Interviewer: The target is the mitochondrial NADH-ubiquinone oxidoreductase 24 kDa subunit homolog C11E3.12 from Schizosaccharomyces pombe: MKPIRFFKPENLQLAKAILARYPLRFQSAALVPLLDLAQRQHGTWIPPTAMYEIASLAGVSIDYVHSLILAYPNDFFWRPKKPRVRICNSWMCQQAAEEQGNSNWDSQCRSVATKYGFDVENTGCLGNCFQGPAMWINDKIYGVNTKEKLVDIMEALTQKKN

The starting minibinder is: HKLEEIIVEIVNEIHYIIFDIIEKIIKKTKKKKKKKKKKIAKKIIKILYKISEIVNKIGMIIIDIIN

The predicted pose of the binder on its target:
Amino acid sequence: MKPIRFFKPENLQLAKAILARYPLRFQSAALVPLLDLAQRQHGTWIPPTAMYEIASLAGVSIDYVHSLILAYPNDFFWRPKKPRVRICNSWMCQQAAEEQGNSNWDSQCRSVATKYGFDVENTGCLGNCFQGPAMWINDKIYGVNTKEKLVDIMEALTQKKN
Amino acid sequence: HKLEEIIVEIVNEIHYIIFDIIEKIIKKTKKKKKKKKKKIAKKIIKILYKISEIVNKIGMIIIDIIN
């Protein structure tokens, strides 16, 4: 039975070219390049539908493909990471929030982030404390000093409006 | 085309659940020393991969019917 199509036509051609570099009895040697190609096409992870197409192309089982992804957890990801916010709790960021009249800034940030489905953590200095209260949303540092700005960022990142 | 994308999203969401269970079982099994419990865990993992394959096949059948 044919798997659900994942690769775009140009990437399917690349995948077949990668497989052609290996003998038919060693097509599994192409799995790492194929997984890399799938992750690059999808962005930051390899969805299950891509795993099934790769397994079909290379003539291997799905459990082999999934096990290979789990063996390289720093390189290959099989699901989107849960979004998270890391709020700087350094004394400089606390002082900046207090100077702006917002002594409960940490509580406000947690309330907003939780509403949009983000995990909230505290962190030390992020290297941006001079520019006011700092936070790390997913993998990017922001200087955010108003609830409205935080909501705008969260809506843009989740495509939700509240 | 929209309906196909919705079906693919549903199939992926079901797979995320199944693969998450498999990963949890693998992690728990690495901590167990008893050979019998490891053998049972391997059987469960094989069943979960078979269920995952059936979900993928059903998804493709539905997409074929729509197209």

Designer: Every structure and outcome here is a model's prediction, not an experimental measurement.

Interviewer: The binder's Tyr49, on helix 2, lies against the target's Ile62, Asp63 and His66 and hydrogen bonds to that histidine. Is Tyr49 to Thr stronger, weaker or unchanged?

Designer: Far weaker, by prediction, so Tyr stays. The variant cannot be placed on the target with confidence. Threonine is probably too short to replace the ring and its hydrogen bond.

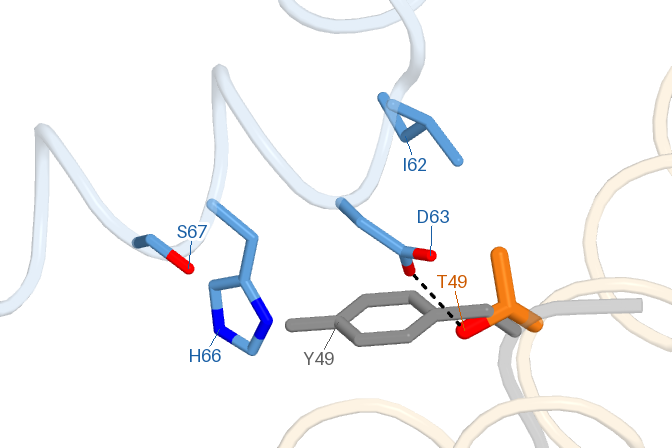
Tyr49 to Thr, with the old side chain gray, the new one orange, and the target's Ile62, Asp63, His66 and Ser67 blue. Throughout, dashed lines are the polar contacts of just the one model drawn; some don't hold up in repeat predictions, and the text doesn't count them.

Interviewer: On binder helix 1, His15 touches the target's Pro48 and Tyr52. Would His15 to Asn beat the starting design?

Designer: Most likely, by a large predicted margin, making it the best design so far. Asn15 touches only Pro48, while binder Asn12 gains packing with target Thr49, and binder Ile22 with target His66. The smaller side chain may let the helix settle closer.

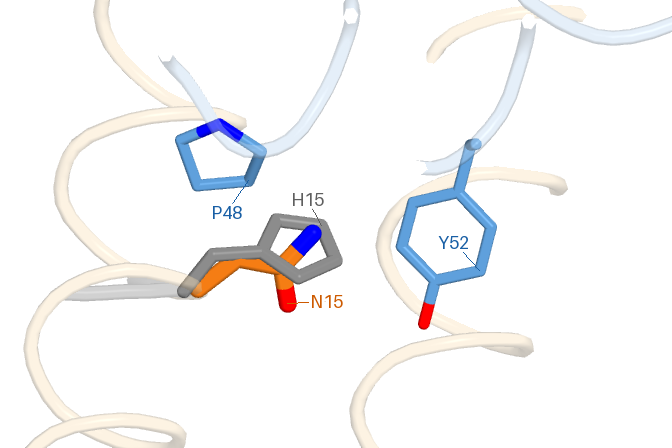
His15 to Asn, beside the target's Pro48 and Tyr52.

Interviewer: Binder Asn12 meets target Pro48 and Thr49, hydrogen bonding to the threonine's backbone and side chain. What is the expected effect of Asn12 to Asp?

Designer: Essentially none on predicted binding, so it is set aside. Aspartate keeps those contacts, presumably because it also accepts hydrogen bonds.

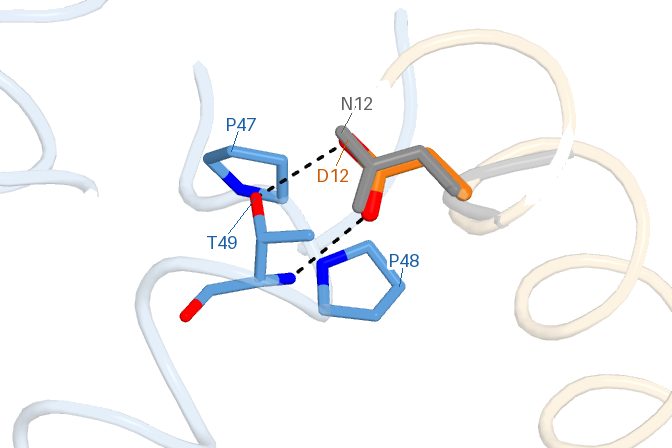
Asn12 to Asp, with the target's Pro47, Pro48 and Thr49.

Interviewer: Asn56, on binder helix 2, rests against target Tyr52. Tell me what Asn56 to Leu does to affinity.

Designer: It probably lowers predicted affinity, so Asn stays. Leucine still touches Tyr52, but binder Ser52 loses a backbone hydrogen bond to that tyrosine, and binder Glu23 loses its salt bridge to target Arg79. A nonpolar group here may shift the fit.

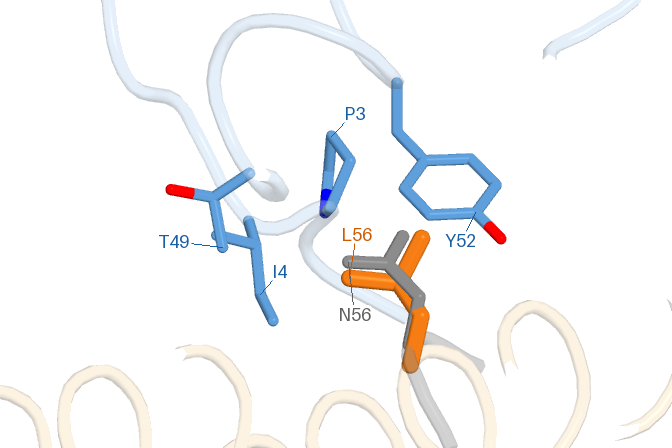
Asn56 to Leu, near the target's Pro3, Ile4, Thr49 and Tyr52.

Interviewer: Now combine Asn12 to Asp, Asn56 to Gln and Met60 to Glu. On the target, the first position touches Pro48 and Thr49, the second Tyr52, and the third Pro3 and Ile4. Stronger, weaker or unchanged?

Designer: About unchanged in the prediction, and the variant is dropped. The new residues keep nearly the same partners, which may explain the tie, though opposing effects could also cancel.

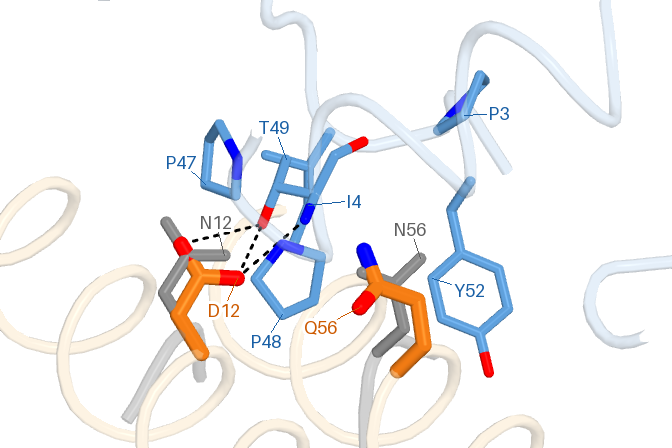
Asn12 to Asp and Asn56 to Gln, with target residues including Pro48, Thr49 and Tyr52.

Interviewer: Take Asn12 to Asp and Met60 to Glu from those same starting contacts, and add Lys2 to Met, at a helix 1 position with no steady target contact. Would that beat the best design so far?

Designer: Yes, it is predicted to bind better, and all three carry forward. Met2 has no steady contact either, Asp12 keeps its hydrogen bonds, and Glu60 adds target Met1. Binder Val8 gains target Thr49, while binder Val11 leaves target Ile4. No single substitution can take the credit.

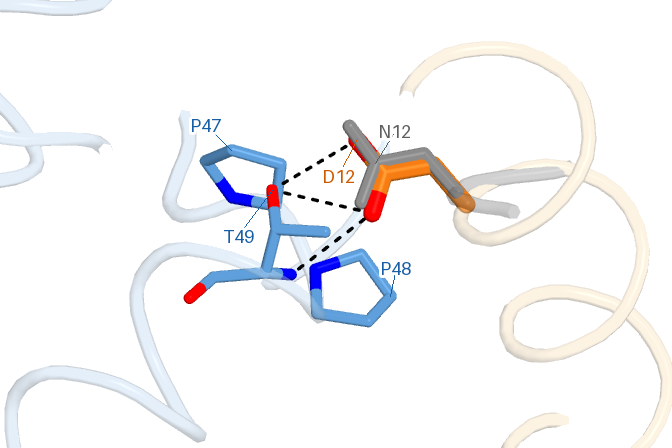
Asn12 to Asp, beside the target's Pro47, Pro48 and Thr49.

Interviewer: Binder Asn56 still leans on target Tyr52. Briefly, what should Asn56 to Gln do alone?

Designer: It is expected to leave binding about the same, so Asn remains. Glutamine keeps the Tyr52 contact, suggesting that a longer amide serves equally well.

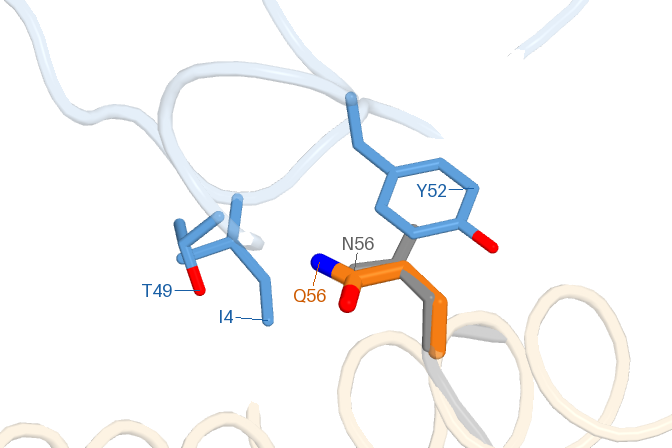
Asn56 to Gln, with the target's Ile4, Thr49 and Tyr52.

Interviewer: Ile63, late in binder helix 2, contacts target Ile4. What does Ile63 to Val do to affinity?

Designer: Predicted affinity hardly moves, and Ile is retained. The shorter valine only grazes Ile4, so close packing there seems to matter little.

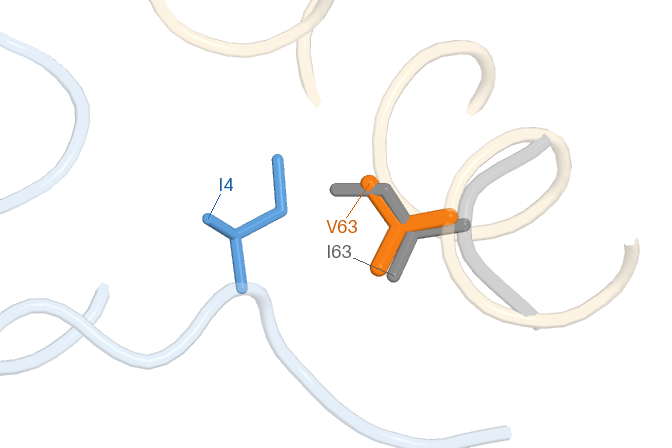
Ile63 to Val, near the target's Ile4.

Interviewer: Glu23, on binder helix 1, sits against target Leu70. Where does Glu23 to Lys belong: stronger, weaker or unchanged?

Designer: Weaker, as modelled, so Glu stays. Lysine touches target Leu70 and Trp78, but binder Tyr16 loses its hydrogen bond to target Trp45 and its packing with Trp78 and Arg79. A positive charge near that arginine may unsettle the patch.

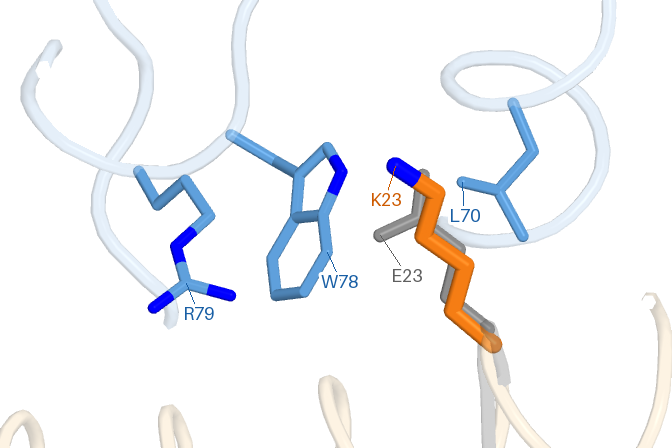
Glu23 to Lys, with the target's Leu70, Trp78 and Arg79.

Interviewer: Glu60, on binder helix 2, touches the target's Met1, Pro3 and Ile4. If built, would Glu60 to Ile outdo the best design so far?

Designer: Most likely, though the predicted gain is slight, and it carries forward. Isoleucine meets the same three residues. All are nonpolar, so they plausibly suit it better than a charged side chain.

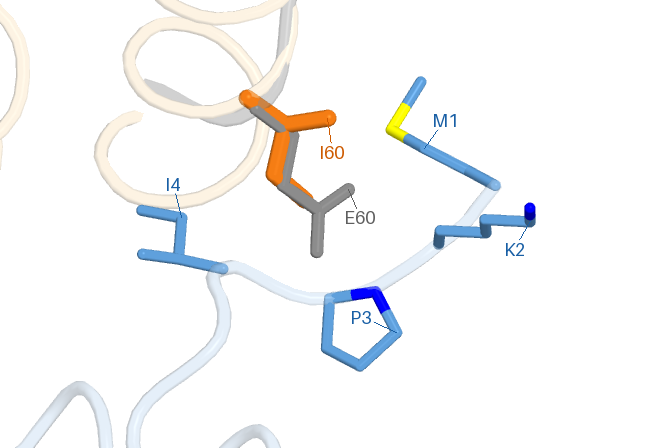
Glu60 to Ile, beside the target's Met1, Lys2, Pro3 and Ile4.

Interviewer: Back to binder Glu23, against target Leu70. What effect is expected from Glu23 to Ile?

Designer: No real change in predicted binding, so it is not kept. Isoleucine adds target His66 and Trp78, but the binder's Tyr16, Phe19 and Ile22 lose some packing. The gains and losses may balance.

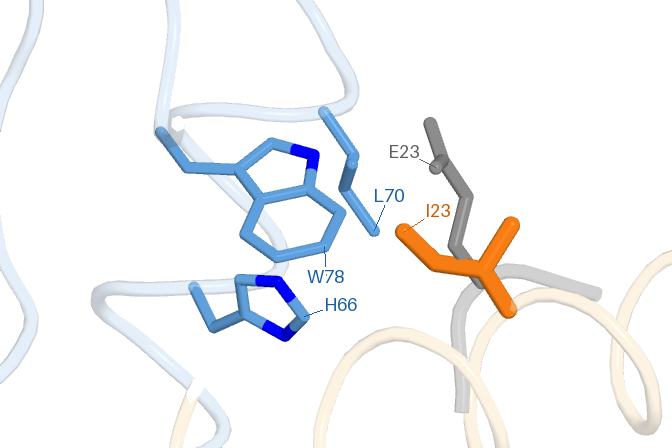
Glu23 to Ile, with the target's His66, Leu70 and Trp78.

Interviewer: Thr29, on binder helix 1, has no lasting contact with the target. Tell me how Thr29 to Ala affects affinity.

Designer: Computed affinity is about level, and Thr stays. Alanine makes no steady contact either, as befits a position away from the interface.

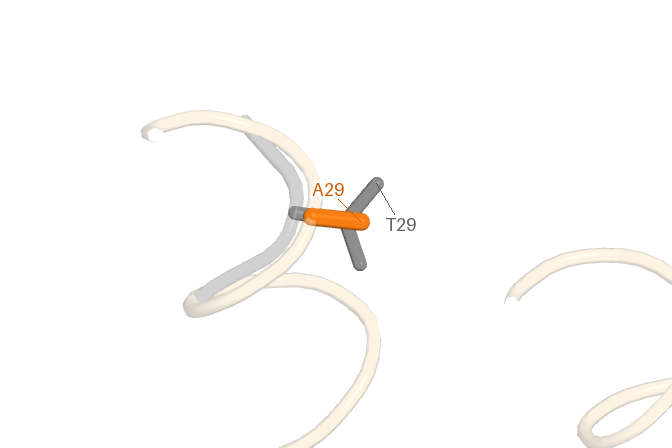
Thr29 to Ala, with no target residue close enough to draw.

Interviewer: Binder Tyr49 still covers target Ile62, Asp63 and His66, with its hydrogen bond intact. In this background, is Tyr49 to Thr stronger, weaker or unchanged?

Designer: Slightly weaker, by prediction, so Tyr remains. Threonine only brushes target Tyr52, Ile62 and Asp63, and the hydrogen bond is gone. The penalty is milder than before, perhaps because the rest of the interface now holds the binder in place better.

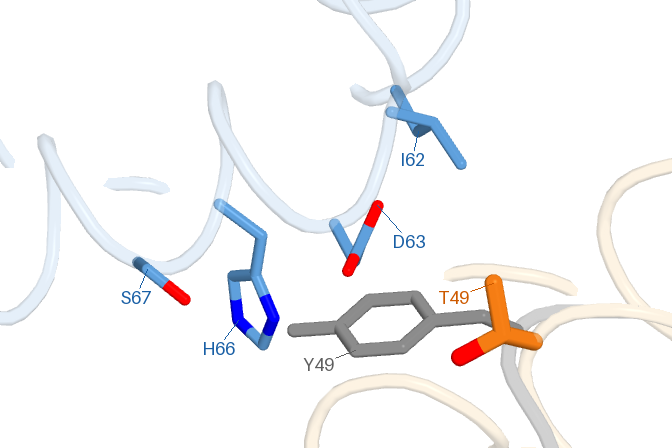
Tyr49 to Thr, near the target's Ile62, Asp63, His66 and Ser67.

Interviewer: Consider Glu23 to Leu, Ser52 to Val and Asn56 to Trp together. The glutamate touches target Leu70, the serine hydrogen bonds to target Tyr52, and the asparagine rests on that tyrosine. Would this beat the best design so far?

Designer: No, it is predicted to fall far short, and is dropped. Leu23 keeps Leu70. Val52 touches the tyrosine and keeps the backbone hydrogen bond, but loses the side-chain one. Trp56 spreads onto target Pro3 and Ile4, while binder Asp12 loses its hold on target Thr49. Added bulk may displace helix 1, but no substitution can be blamed alone.

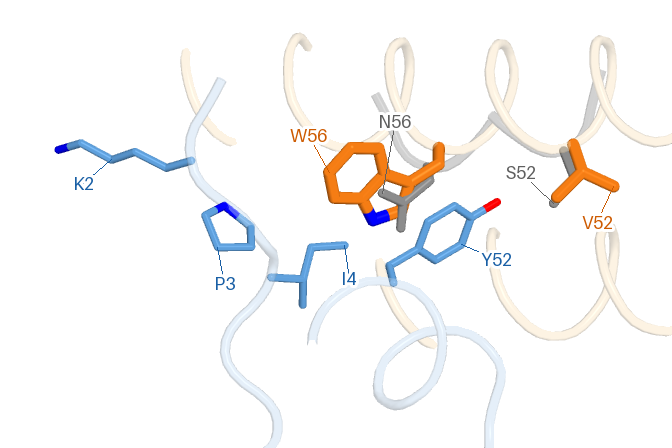
Asn56 to Trp and Ser52 to Val, with the target's Lys2, Pro3, Ile4 and Tyr52.

Interviewer: Which design is best overall?

Designer: The one carrying Lys2 to Met, Asn12 to Asp, His15 to Asn and Met60 to Ile, predicted to bind far better than the start, with a confidently modelled interface: HMLEEIIVEIVDEINYIIFDIIEKIIKKTKKKKKKKKKKIAKKIIKILYKISEIVNKIGIIIIDIIN

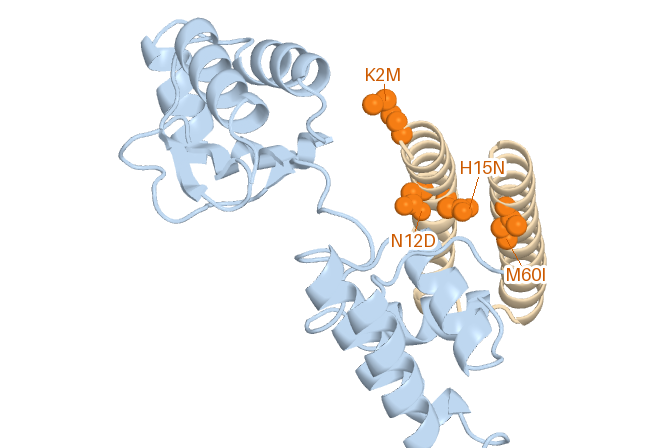
The final complex, with the target pale blue, the binder pale orange, and side chains that differ from the start as orange spheres.

Interviewer: What does this target want from a binder?

Designer: On binder helix 1, the predictions favor a compact Asn15 against target Pro48, and a hydrogen bond acceptor, Asp or Asn, at position 12 facing target Thr49. The binder's aromatic Tyr16 and Phe19 cover target Pro48 and Trp78, and its Asp20 pairs with target Arg79, though no variant tests those three.

On helix 2, they favor Tyr49 reaching target His66. Beside target Tyr52, they support an amide at position 56 and, more tentatively, the small, polar Ser52. At position 60, Ile slightly edges out Glu against the target's nonpolar N-terminal residues.

They argue against shortening binder position 49 to Thr, placing Lys at 23, combining Leu23, Val52 and Trp56, and probably against Leu at 56.